The surface that the binder covered on the lipocalin-like domain-containing protein from Tenacibaculum was a set of strands and their connecting loops, where methionine, isoleucine and aromatic side chains lay alongside polar and charged ones. The binder was a 121-residue nanobody (VHH), numbered here sequentially along the chain. All structures and binding outcomes were computed rather than measured.

Target sequence: MKRVIILLFLMLGTTSLSYSQELKTLVSGKWFVDSMKIGDEKFEFSDGKNWLELSPDGRYQVMMSNKEESGTWKLIAGAKELEFDNESFEENLKIEKITETMLLVSARNKETIYTMWLKK

Starting nanobody: QVQLQESGGGLEQPGGSLRLSCATSGVTLSPAALGWYRQAPGKQRELVATFIGDFLIKYADFVEGRFTISRDNAKNTVYLQMNGLRPEDTAVYYCHAYLRLPGEPEFRHYWGQGTQVTVSS

Predicted structure:
């Protein structure tokens, strides 16, 4: 009984840590904004001037329209969300899809849902 | 009721500058997009520059750093500073907002009346 409980606990703990670490590795890095969707409108960005850099140590830098901000970020792995310490982020960014080269996130700002594609 | 009213158009020489203004009203929530389009005779209306929410600005490629969009939220006004004007910039410039009013299911496009910009050849 005790040995089975300990084994199950270790397997669950190991699985959660591996998933969280793998997701954090994928998310970490410098992401360039490719496009943004709002309602039926899509806006494309091609000049590399808008980006989000997520450091593995929990710091971020962001450049949006020549406005640079920095602070700390956290991965909420179970919910697939990115949380930022900046009040400009009303809600966490939800990770809708991620690969080694593409990140799709969504967020609510006021009453509007924004969807953003980023690439490495 | 959303209203957009442009001003500041006129006649300029190549290399000159103009500043367009758009007074907005009825935009009680941050619009999803707020900015400027233009339409030259015989051409389709095209994007010039727009704010996207509170955090991104999109410029058309032809702007090439010559124009700058800005806004003053206290005055409910969006601006287009136009430098290095060229004859091909000759067009009617329209203020544009893309937003969804409270209680409505769809986003809608709102347009001002337009202001003429003419750059002599």
């Amino acid at each position: 009984m005790k040995r089975v409980i300990i084994l199950l606990f270790l397997m669950l703990g190991t699985t959660s840590l591996s998933y969280s670490q793998e997701l954090k590795t994928l998310v970490s890095g410098k992401w360039f904004v490719d496009s943004m969707k709002i309602g039926d409108e899509k806006f494309e960005f091609s000049d590399g001037k808008n980006w989000l850099e997520l450091s593995p140590d929990g710091r971020y830098q962001v450049m949006m329209s020549n406005k640079e901000e920095s602070g700390t970020w956290k991965l909420i792995a179970g919910a697939k969300e990115l949380e930022f310490d900046n009040e400009s982020f009303e809600e966490n960014l939800k990770i809708e899809k991620i690969t080694e080269t593409m990140l799709l996130v969504s967020a609510r700002n006021k009453e509007t849902i924004y969807t953003m594609w980023l690439k490495k | 009721q959303v209203q957009l009213q442009e001003s500041g158009g006129g006649l300029e020489q190549p290399g000159g500058s103009l500043r367009l203004s758009c007074a907005t009203s009825g935009v009680t929530l941050s619009p999803a997009a707020l900015g400027w389009y233009r339409q030259a005779p015989g051409k389709q209306r095209e994007l010039v520059a727009t704010f996207i929410g509170d955090f991104l600005i999109k410029y058309a490629d032809f702007v090439e750093g010559r124009f700058t969009i800005s806004r003053d939220n206290a005055k409910n006004t969006v601006y287009l500073q136009m430098n290095g004007l060229r004859p091909e910039d000759t067009a009617v410039y329209y203020c544009h907002a893309y937003l969804r009013l409270p209680g409505e299911p769809e986003f809608r496009h709102y347009w001002g009346q337009g202001t003429q910009v003419t750059v002599s050849s």

In the starting model, CDR2 supplied much of the packing: binder T50, I52, F55 and L56 lay against a patch that included target M36, I38, F43, F45, M64 and Y114. Binder I57 and K58 added hydrogen bonds to target S65 and the E44 backbone, respectively. CDR3 reached the target loops around D40 and E111, and A32 in CDR1 touched target I38.

The short version for F107L was likely better binding than the starting design. In CDR3, the phenylalanine had rested against target I38, G39 and T112, which the smaller leucine only grazed. Binder S30, I52 and K58 picked up contacts with target K110, Y114 and F43, respectively, while binder A32 left target I38. Removing the ring may have let the other loops settle differently, though the local contacts alone did not explain the gain. This mutant became the working design.

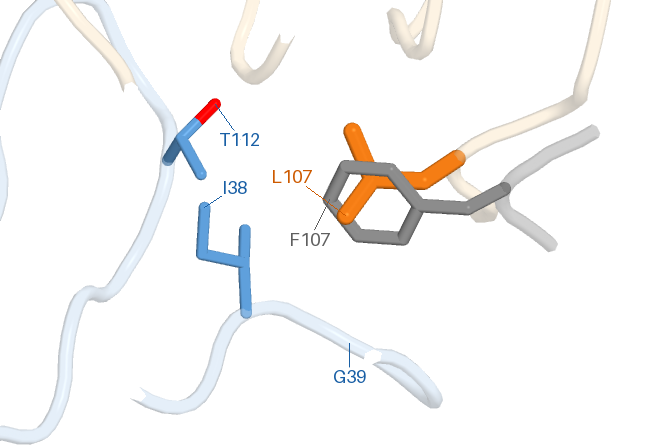
F107L beside target I38, G39 and T112, with the old side chain in gray, the new one in orange and target residues in blue. Here and below, any dashes link polar atoms that lie close in one sampled model; the text goes by what most predictions agree on, which may be fewer bonds.

When G53L was tried, binding to the target rose, per the model. The CDR2 glycine had only brushed target Y114, whereas leucine packed against target I38, N109, T112 and Y114. Next door, binder D54 gained a hydrogen bond to target N109, although binder I52 lost target F45 and Y114. A nonpolar side chain probably filled space that glycine had left empty. The mutation was kept, making F107L/G53L the working design.

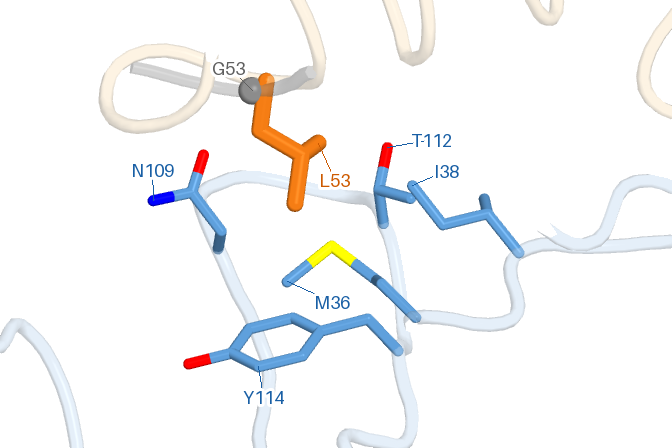
G53L among target M36, I38, N109, T112 and Y114.

The predicted effect of Y98I on binding, judged against the working design, was neutral. The CDR3 tyrosine had hydrogen-bonded to both the backbone and side chain of target D40 and leaned on target E41. Isoleucine kept only the E41 packing, and binder H109 lost its hydrogen bond to that glutamate. Either these bonds added little, or new packing elsewhere, such as binder I52 on target F45, made up for them. Tyrosine was retained.

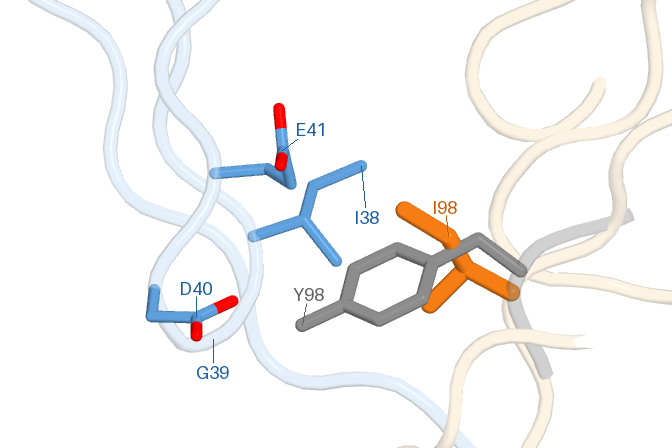
Y98I beside target I38, G39, D40 and E41.

For the Y98N mutant, computed affinity relative to the working design stayed level. Asparagine gave up the bonds to target D40 and formed one to target E41, which also gained a hydrogen bond from binder Y37 and lost the one from binder H109. This acidic stretch of the target seemed to accept several arrangements of partners about equally. The mutation was not carried forward.

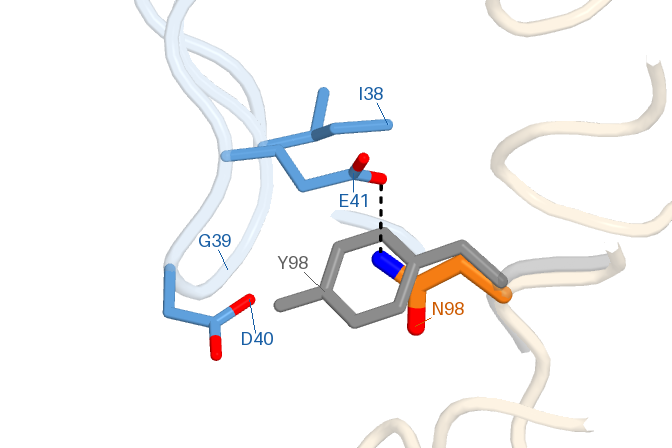
Y98N with the target segment from I38 to E41.

Versus the working design, the L56M mutant was predicted to be an equally good binder. Methionine at this CDR2 position met the same target residues as leucine: M36, F45, N50 and M64. Both side chains are nonpolar and similar in volume, which probably made them interchangeable in this largely hydrophobic site. A new salt bridge between binder D54 and target K110 brought no evident net benefit, and leucine stayed.

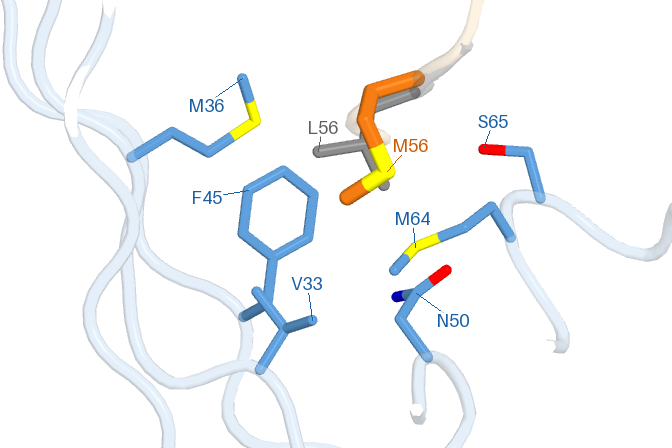
L56M among target M36, F45, N50 and M64.

L56K left the modelled hold on the target far looser than that of the working design. Lysine still reached target M36 and M64 but lost leucine's contacts with F45 and N50, and neighbouring binder I57 stopped packing against target S65. The likely cost was placing a charge among nonpolar side chains with no acidic partner. The mutant was dropped.

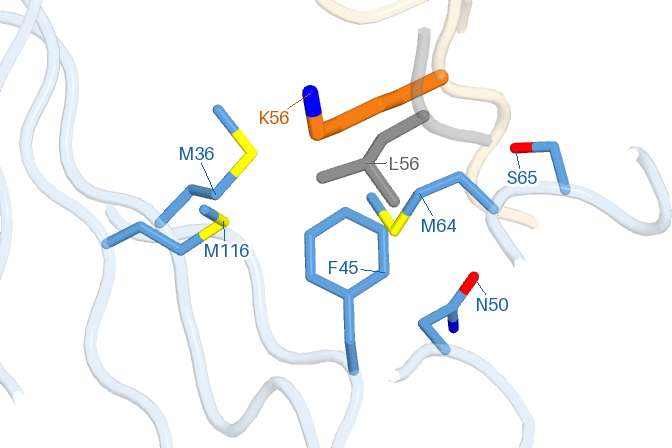
L56K with target M36, F45, N50, M64 and S65.

For L56Y, the prediction in short was much worse binding than the working design. Tyrosine kept target F45, N50 and M64 but lost M36, and binder I57 again lost its packing on target S65. A site that took leucine or methionine may have been unable to seat a rigid ring with a polar tip without disturbing the loop. Leucine remained in place.

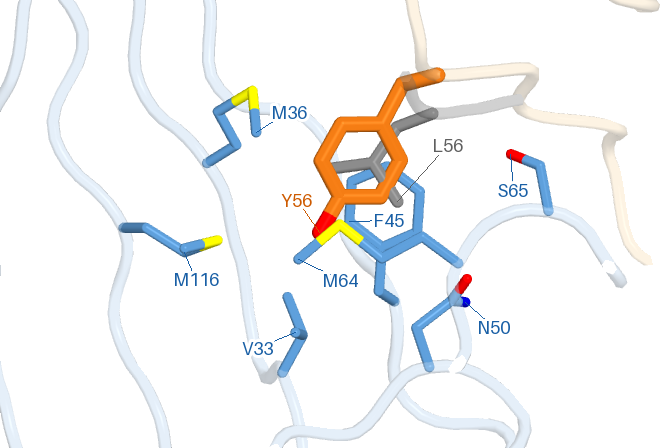
L56Y with target M36, F45, N50, M64 and S65.

With A32L, binding dropped below that of the working design, per the model. Alanine in CDR1 had touched target I38, and leucine added target T112. However, binder L53 lost target T112, binder L107 lost target I38, and the hydrogen bond from binder D54 to target N109 disappeared. The larger side chain appeared to compete with its own neighbours for the same surface, and it was not kept.

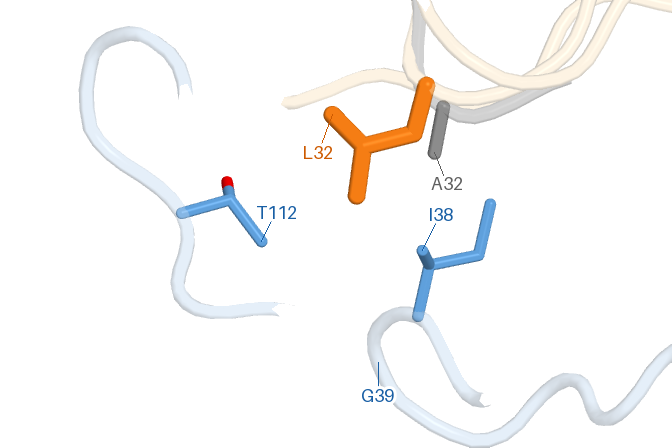
A32L beside target I38, G39 and T112.

Judged against the working design, the effect of L53W on computed binding was neutral. Tryptophan preserved leucine's contacts with target I38, N109, T112 and Y114 and extended to M36. Meanwhile binder L56 lost target M36, and binder D54 lost its bond to target N109. There seemed to be room for a large ring, with gains and losses roughly cancelling. The working design kept leucine.

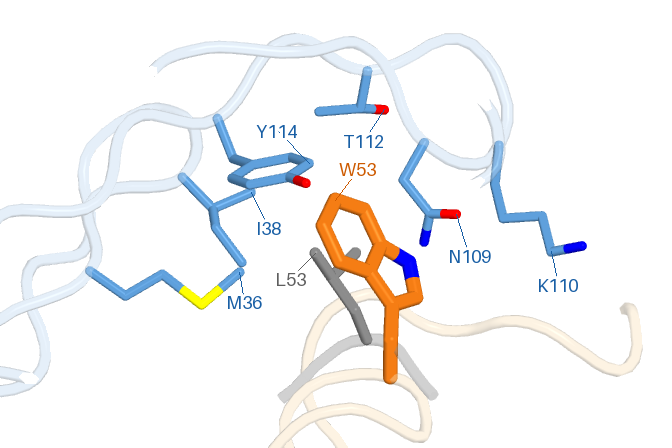
L53W among target M36, I38, N109, T112 and Y114.

For the S30H mutant, expected affinity stayed level with the working design. The CDR1 serine had made only glancing contact with target N109 and K110, while histidine lay against K110. Packing on a flexible lysine in a loop may have been worth little, and the mutation was set aside.

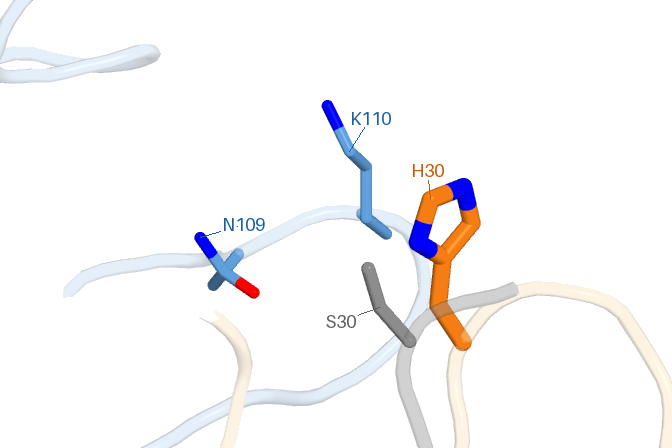
S30H beside target N109 and K110.

Compared with the working design, the F55Y mutant was predicted to be the weaker binder. The CDR2 phenylalanine had sat against target M36 and Y114. Tyrosine lost both contacts and showed only a hydrogen bond from its backbone to target S65. The added hydroxyl probably suited this nonpolar spot poorly and shifted the ring. Phenylalanine was retained.

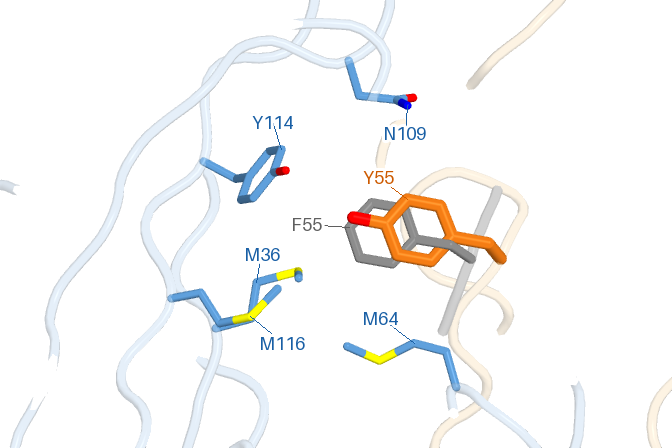
F55Y with target M36, M64, N109, Y114 and M116.

I52F left the binder's predicted grip looser than in the working design. Isoleucine in CDR2 had contacted target F43, and phenylalanine reached both F43 and F45, but binder T50 lost its own contact with target F43. The ring may have crowded that neighbour, although the contacts, mostly gains, did not clearly account for the result. The mutation was discarded.

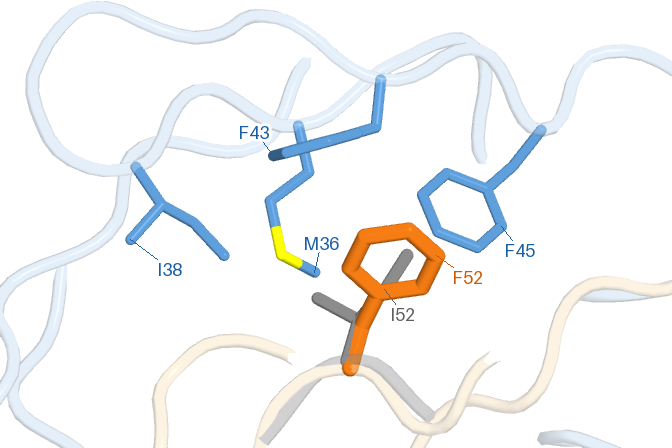
I52F among target M36, I38, F43 and F45.

The short version for P105E was likely no change in binding from the working design. Neither proline nor glutamate at this CDR3 position made lasting contact with the target, so the new charge presumably faced solvent. Proline stayed.

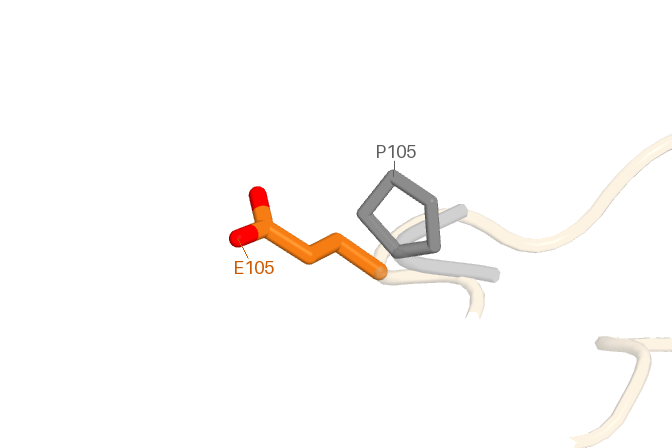
P105E, with no target residue near enough to be drawn.

When A33Y was tried, modelled binding fell relative to the working design. The CDR1 alanine had scarcely reached target F43, whereas tyrosine packed against target I38, E41 and F43 and hydrogen-bonded to the E41 backbone. Only the contact of binder L107 with target I38 was lost, so the contacts offered little explanation. Fitting so large a residue into the interface may have imposed strain. Alanine was retained.

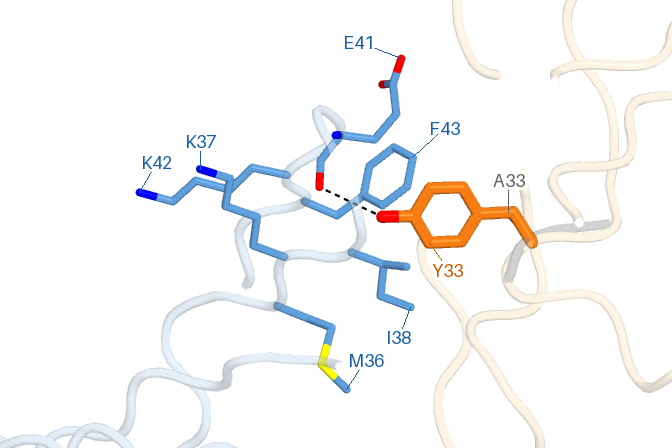
A33Y with target M36, I38, E41 and F43.

The predicted effect of F55T on binding, against the working design, was a large reduction. Like tyrosine, threonine lost the packing on target M36 and Y114 and showed a backbone hydrogen bond to target S65. Binder D54 also lost its bond to target N109. A short polar side chain probably could not cover the surface that the phenyl ring had buried, and the mutant was dropped.

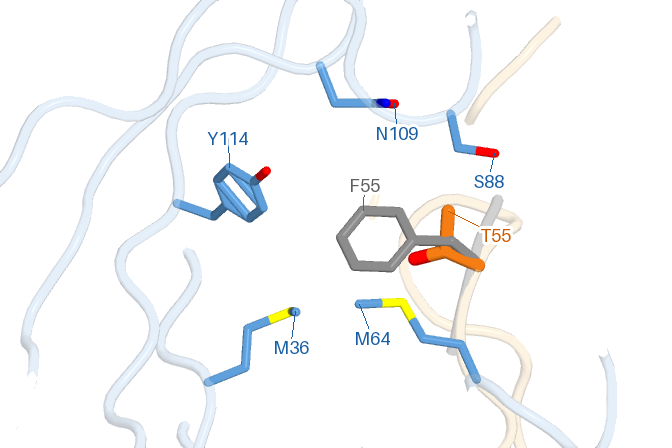
F55T with target M36, M64, N109 and Y114.

The best design overall was F107L/G53L, which was predicted to bind far better than the starting nanobody and had a confidently modelled interface.

Final nanobody: QVQLQESGGGLEQPGGSLRLSCATSGVTLSPAALGWYRQAPGKQRELVATFILDFLIKYADFVEGRFTISRDNAKNTVYLQMNGLRPEDTAVYYCHAYLRLPGEPELRHYWGQGTQVTVSS

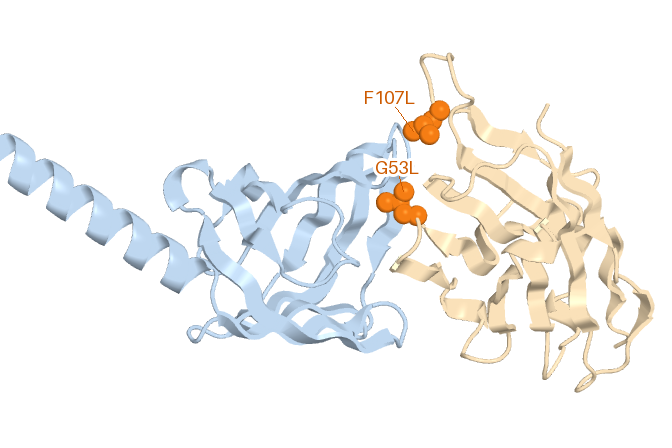
The final complex, with the target in pale blue, the binder in pale orange and the side chains from F107L/G53L as orange spheres.

Taken together, the predictions favored an interface carried by nonpolar CDR2 side chains. Binder position 55 did best with phenylalanine against target M36 and Y114, and position 56 with leucine or methionine against target M36, F45, N50 and M64. Position 53 benefited from a hydrophobic side chain reaching target I38 and Y114, with tryptophan no better than leucine. Around these, the models preferred isoleucine to phenylalanine at binder position 52, leucine to phenylalanine at 107, and alanine at 32 and 33, while positions 30, 98 and 105 tolerated the changes tried. They disfavored a charged or aromatic side chain such as lysine or tyrosine at 56, hydroxyl-bearing replacements at 55, and extra bulk at 32, 33 or 52, even where that bulk made new contacts.